Reworking a minibinder against a bacterial cupin domain

The starting design is a 63-residue minibinder that rests its second and third helices against the strands and loops of a bacterial cupin type-1 domain-containing protein. Every complex here is modeled, so the outcomes are predictions rather than measurements.

Target: MQRIHIDDAEGTLFPAGRRTRVLVGKDSPLQAKGFVMGRVRIFPGGSIPPHEHFNEEIYHILSGSGEMEAGNETETVRAGDTVYLDPNIPHTLRNTGGSDMEILFVYSPAGVVEHWQEELEGKR

Starting binder: MKRRRRKKNVEELFRLMDKLDFGADYWESVREIAKKHGYPLEDTEDIADAYLEYVREKGLKLR

In silico complex, binder last:
Amino acid sequence: MQRIHIDDAEGTLFPAGRRTRVLVGKDSPLQAKGFVMGRVRIFPGGSIPPHEHFNEEIYHILSGSGEMEAGNETETVRAGDTVYLDPNIPHTLRNTGGSDMEILFVYSPAGVVEHWQEELEGKR
Amino acid sequence: MKRRRRKKNVEELFRLMDKLDFGADYWESVREIAKKHGYPLEDTEDIADAYLEYVREKGLKLR
Repeated sequence: MQRIHIDDAEGTLFPAGRRTRVLVGKDSPLQAKGFVMGRVRIFPGGSIPPHEHFNEEIYHILSGSGEMEAGNETETVRAGDTVYLDPNIPHTLRNTGGSDMEILFVYSPAGVVEHWQEELEGKR
Repeated sequence: MKRRRRKKNVEELFRLMDKLDFGADYWESVREIAKKHGYPLEDTEDIADAYLEYVREKGLKLR
């Protein structure tokens, strides 16, 4: 059995006002063949900016509320919501609330999504 | 990492942040101002934490 606690996952701070922590996947002792799983802390006014990838994905909202956009659809989301994101659908999540938003994400297949590095380099 | 000196500079940053709209480019704007005040990207989360405290303290003050 392999285990990580989120407090031991440093993760990556992004310019759009969030910290993404991969718990199953890159830089974790936990590796899965079929998926990546992690958590995101999105600061008030922060976001996961518009992006797309071939992976199917879910976001599960653990706390807070915000605006979820996928394709041409926009929904207000709150703690307890789960959002399914089809492969290649453009999507973004914004924390429009006054407190932190925390989410769990899972995407499949496993691997590193390119938009993270592009965002850190300012290419997006 | 001089917390006391950074704390004074961050209050000036917070007063500028109070003037920003809570829009899609909010943290992009905060980051530009923060960089001018000597706060690199890695300070962003600390700024977010401290700004919440600043807003709470301002709301609790009689003046």

The binder's Trp27 lies against the target's Ala16, Gly17, Phe43, Gly45 and Gly46, and hydrogen-bonds to the backbone of Pro44. Binder residues Phe22, Tyr26 and Leu52 gather around the target's Pro44–Gly45 turn, while Glu45 and Asp49 pair with target arginines. All changes are in the binder.

The predicted affinity of E12P/Y26F/L52R, set against the starting design, comes out behind. The model cannot place this candidate reliably. Glu12 had no lasting target contact, though proline could disturb its helix, while Tyr26 touched the target's Gly45 and Leu52 its Pro44. Any of the three could be responsible.

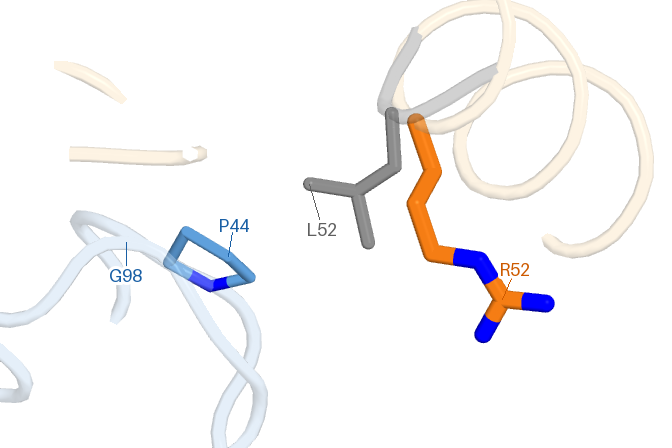
L52R laid onto the earlier pose near target Pro44 and Gly98, with the old side chain gray, the new one orange and the target blue. The close-ups each come from a single predicted structure, whose polar contacts are dashed; the text follows the consensus of the predictions, so the two can differ.

Let's talk about A24E/E45D/L52V. It hurts predicted binding and leaves the pose uncertain. Ala24 only grazed the target's Arg94, but Glu45 formed salt bridges with target Arg19 and Arg41. Shorter side chains at 45 and 52 may struggle to reach those arginines and Pro44.

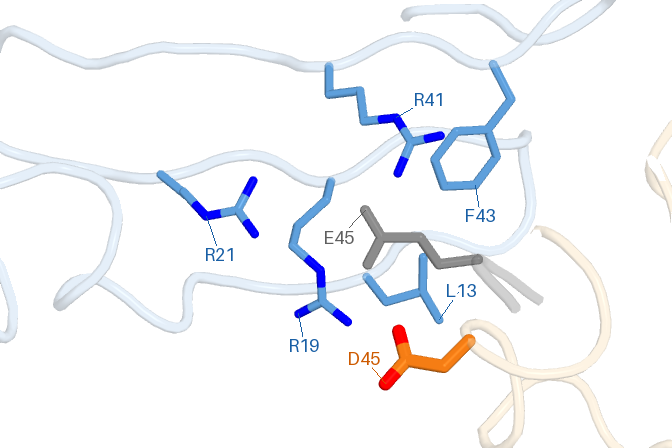
E45D laid onto the earlier pose near target Arg19, Arg41 and Phe43.

According to the model, A24D/R31L/I33L greatly increases binding, and it becomes the running best. In the binder's loop, Asp24 turns a glancing contact with target Arg94 into a salt bridge. Leu31 gives up arginine's faint touch on target Pro15, and position 33 stays off the interface. The new charge pair is a plausible explanation, as is removing a positive charge near an arginine-rich surface, but neither is tested alone.

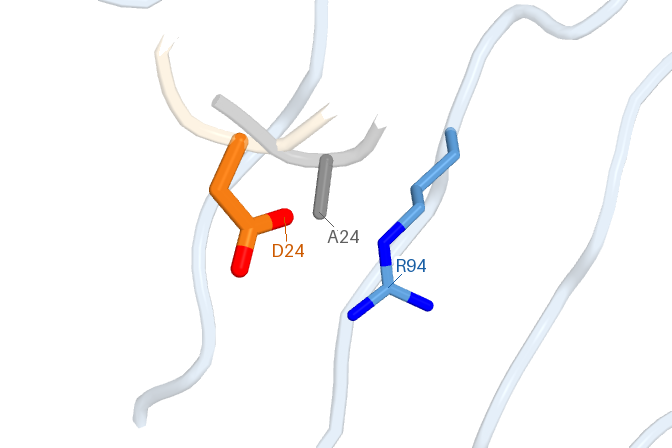
A24D beside target Arg94.

The computed affinity of L52R, set against the running best, comes out ahead, so it is carried forward. This third-helix position trades contact with target Pro44 for a salt bridge to Asp100, which seems to outweigh sitting near the target's like-charged Arg41. Binder Trp27 also picks up target Gly45 and Gly46. The first candidate's trouble may therefore have come from its other changes, though the background differs.

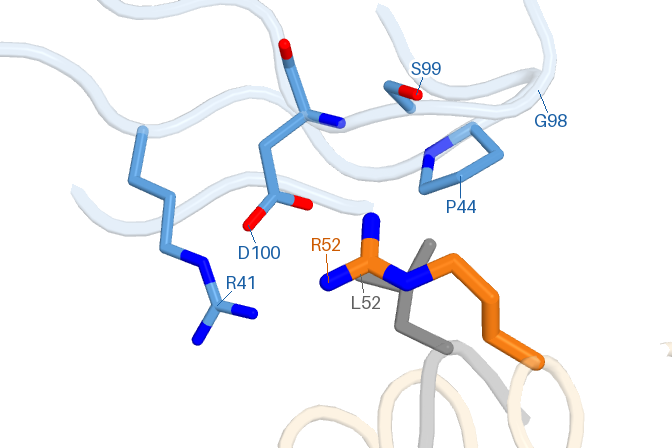
L52R among target Arg41, Pro44 and Asp100.

Now take D24N/Y26F. It badly hurts predicted binding, and no dependable pose emerges. Asparagine lacks the charge that paired Asp24 with target Arg94, and phenylalanine removes the hydroxyl from the ring beside target Gly45. Either loss could matter.

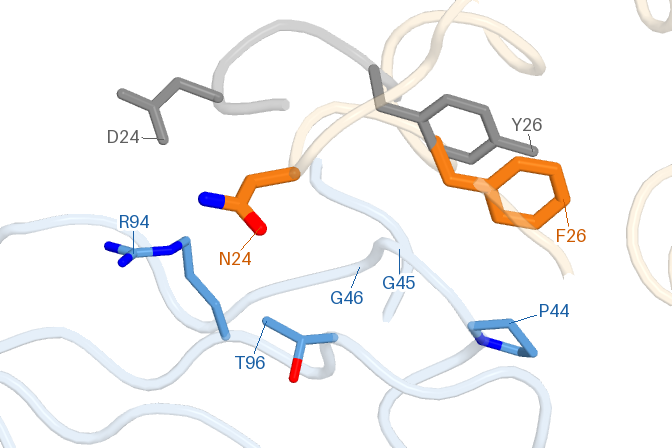
D24N/Y26F laid onto the earlier pose near target Gly45 and Arg94.

In the model, L31M/E45Y sharply decreases binding. The pose is unresolved, so we have only the old contacts. Leu31 rested on target Pro15, while Glu45 lay against Leu13 and Phe43 and paired with Arg19 and Arg41. A bulky, neutral tyrosine cannot make salt bridges, which makes it the likelier culprit.

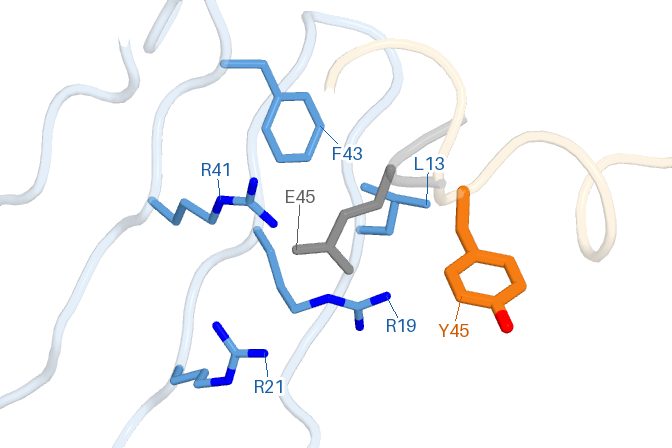
E45Y laid onto the earlier pose near target Arg19, Arg41 and Phe43.

The predicted affinity of E28Q falls behind the running best. Neither side chain holds a steady target contact from this second-helix position. Elsewhere, binder Trp27 loses target Gly46 and binder Glu45 loses Leu13. The negative charge may help at a distance, but direct contacts don't explain the result.

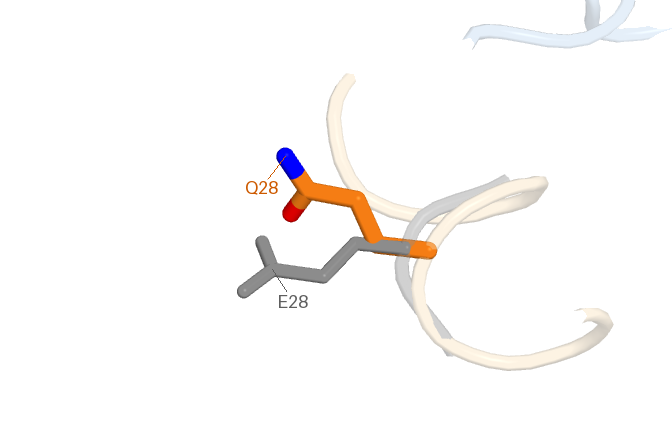
E28Q, with no target residue close enough to draw.

Consider E42D/R52V. It hurts modeled binding severely, leaving no trustworthy placement. Glu42 only brushed target Leu13, whereas Arg52 paired with target Asp100. Valine has neither the charge nor the reach for that, although the change at 42 may contribute too.

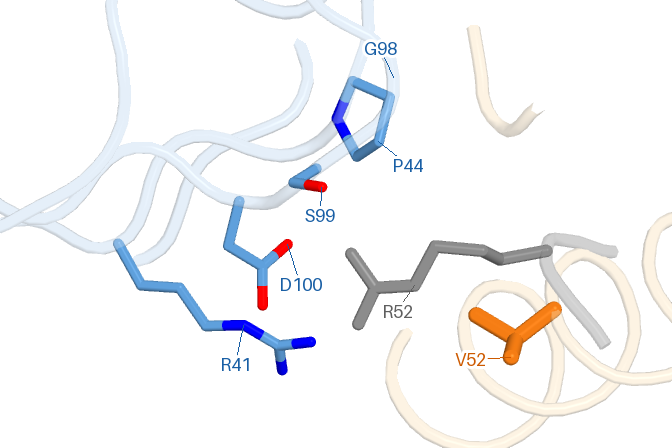
R52V laid onto the earlier pose near target Arg41, Pro44 and Asp100.

According to the model, D49Q greatly decreases binding, and the pose becomes uncertain. Asp49 formed a salt bridge with target Arg41 despite lying near the negative Asp100. Glutamine would relieve that repulsion but forfeit the bridge. Since this change stands alone, it is good evidence that the third helix needs the aspartate here.

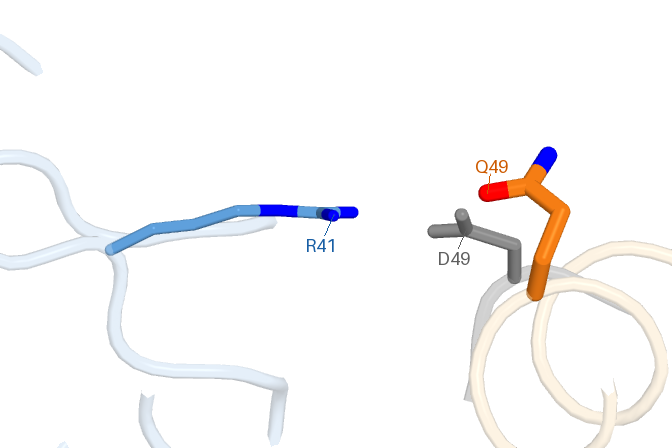
D49Q laid onto the earlier pose beside target Arg41.

The computed affinity of F22R/E42T comes out far behind the running best, with no settled pose. From the binder's loop, Phe22 covered target Pro44, Gly45 and Thr96. Swapping that ring for a flexible, charged chain probably costs more than altering the marginal Glu42, but the effects can't be separated.

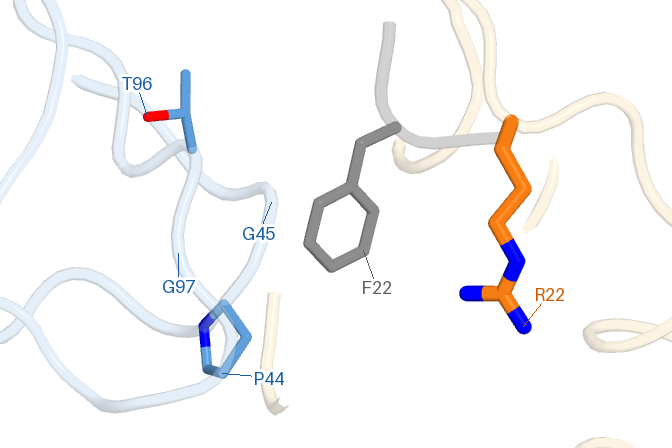
F22R laid onto the earlier pose near target Pro44, Gly45 and Thr96.

Let's look at F22N/R52N. It hurts predicted binding heavily, and the model cannot dock it with confidence. Small, neutral asparagines replace both the ring over target Pro44 and the charge facing target Asp100, so there are two plausible causes.

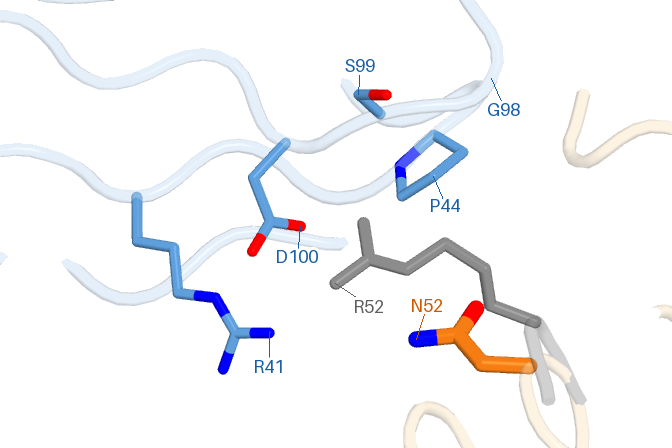
R52N laid onto the earlier pose near target Arg41, Pro44 and Asp100.

The model says P40T/T44M increases binding, making it the new running best. Loop position 40 has no lasting target contact before or after. Met44 skims target Leu13, as threonine did, and now Phe43 too. Meanwhile binder Glu28 settles against target Pro15 and Ala16, while Phe22, Trp27 and Leu31 each shed some contact. The binder may be seating itself a little differently, but the contacts offer no clear cause.

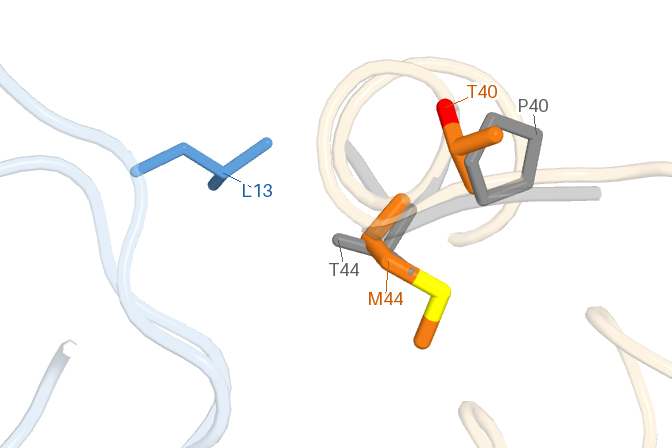
P40T/T44M with target Leu13.

The predicted affinity of G23N/E28L lands far behind the running best, and its placement is unreliable. Gly23 sat lightly against target Gly45, where a side chain could crowd the interface or strain the binder's loop. Leucine at 28 removes the acid now resting on target Pro15 and Ala16. Either could account for the drop.

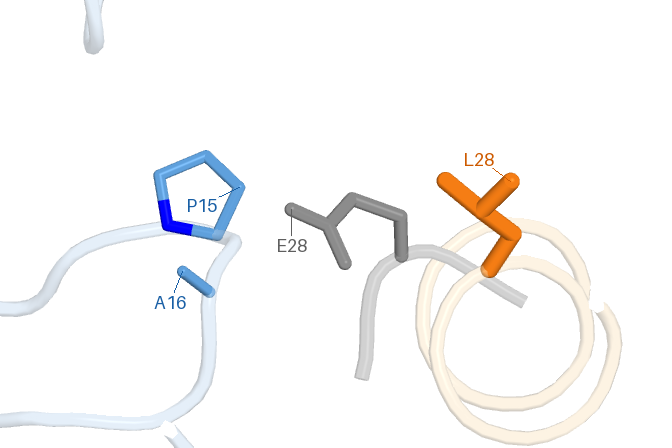
E28L laid onto the earlier pose near target Pro15 and Ala16.

Next is R56K. It leaves predicted binding about the same and is not kept. Neither residue steadily touches the target from this spot on the third helix, and the positive charge is preserved, so little difference makes sense.

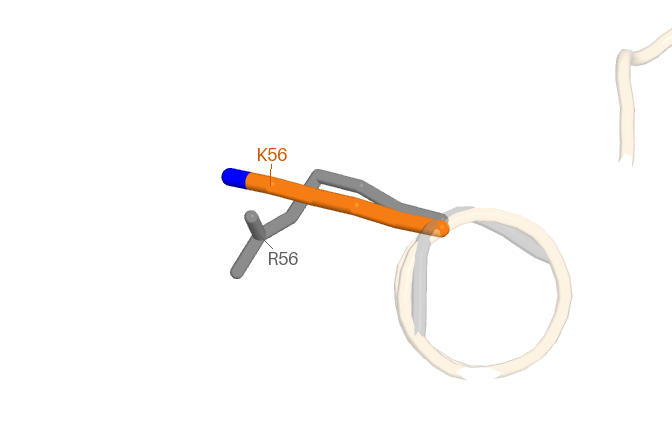
R56K, with no target residue close enough to draw.

According to the model, Y26F/E28Q strongly decreases binding. Phe26 still meets target Gly45, but Gln28 only grazes Pro15 and Ala16, where glutamate sat firmly. New contacts from binder Leu31 and Met44 evidently don't compensate. E28Q lowered predicted binding earlier, but need not be the whole cause here.

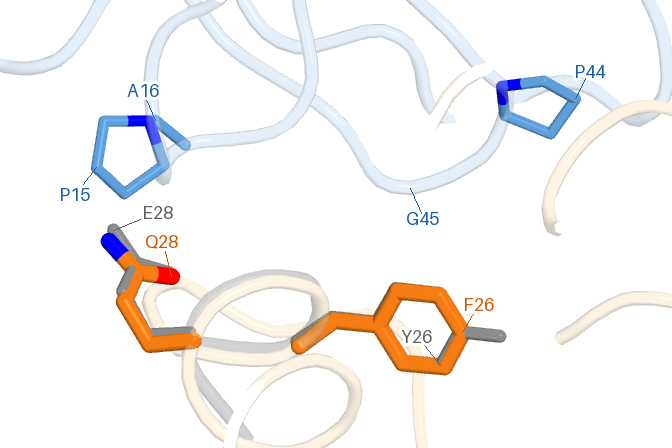
Y26F/E28Q near target Pro15, Ala16 and Gly45.

The computed affinity of Y26F alone comes out far behind the running best. The ring keeps its contact with target Gly45. Binder Leu41 loses target Pro15, while Phe22, Leu31 and Met44 gain contacts. The hydroxyl apparently matters, although no hydrogen bond to the target explains why. This change may also have weighed on every earlier candidate that carried it.

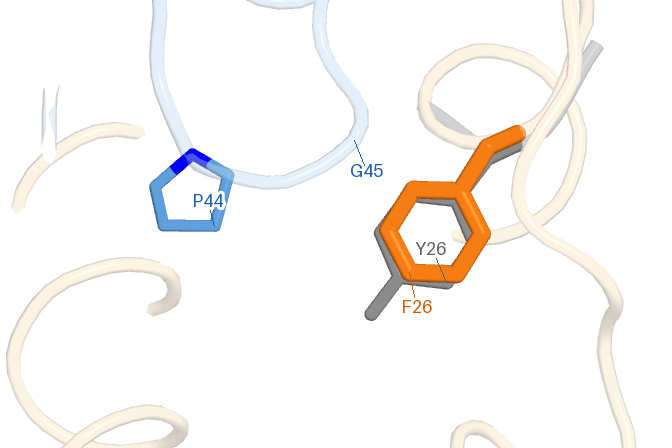
Y26F beside target Pro44 and Gly45.

The best design overall carries A24D/R31L/I33L/P40T/T44M/L52R. It has a confidently modeled interface and is predicted to bind far better than the start.

Final binder: MKRRRRKKNVEELFRLMDKLDFGDDYWESVLELAKKHGYTLEDMEDIADAYREYVREKGLKLR

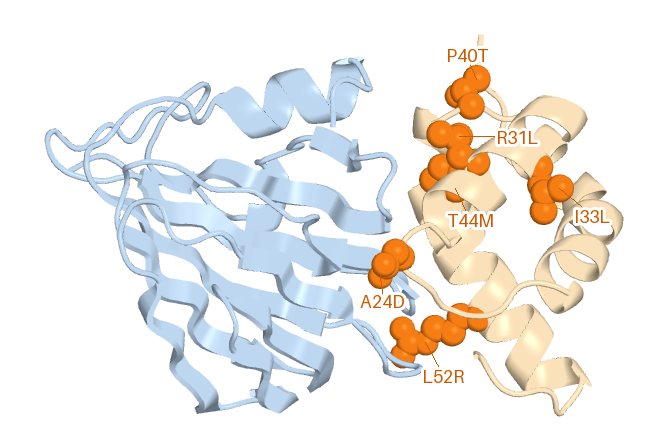
The final complex, with the target pale blue, the binder pale orange and the changed side chains as orange spheres.

So what does this target want? The predictions favor aromatic cover over its Phe43–Pro44–Gly45 stretch, supplied by binder Phe22, Tyr26 and Trp27, with tyrosine specifically at 26. Trp27 keeps its backbone hydrogen bond from start to finish, though it is never varied. Binder Leu41, Ala48 and Leu62 add nonpolar contact with target Pro15, Phe43 and Pro44, respectively.

Around that patch, the predictions favor matched charges: binder Glu45 facing target Arg19 and Arg41, binder Asp49 facing Arg41, and binder Arg52 reaching Asp100. Glutamate is preferred at 28, beside target Pro15 and Ala16. Asp24 arrives with the largest predicted gain, but its bridge to target Arg94 is not among the final model's steady contacts, so its role is less certain.

The clearest things to avoid, each tested alone, are phenylalanine at 26 and glutamine at 28 or 49. The combined changes also argue, less firmly, against polar replacements for Phe22, a side chain at Gly23, replacing Glu45, and short, neutral residues at 52.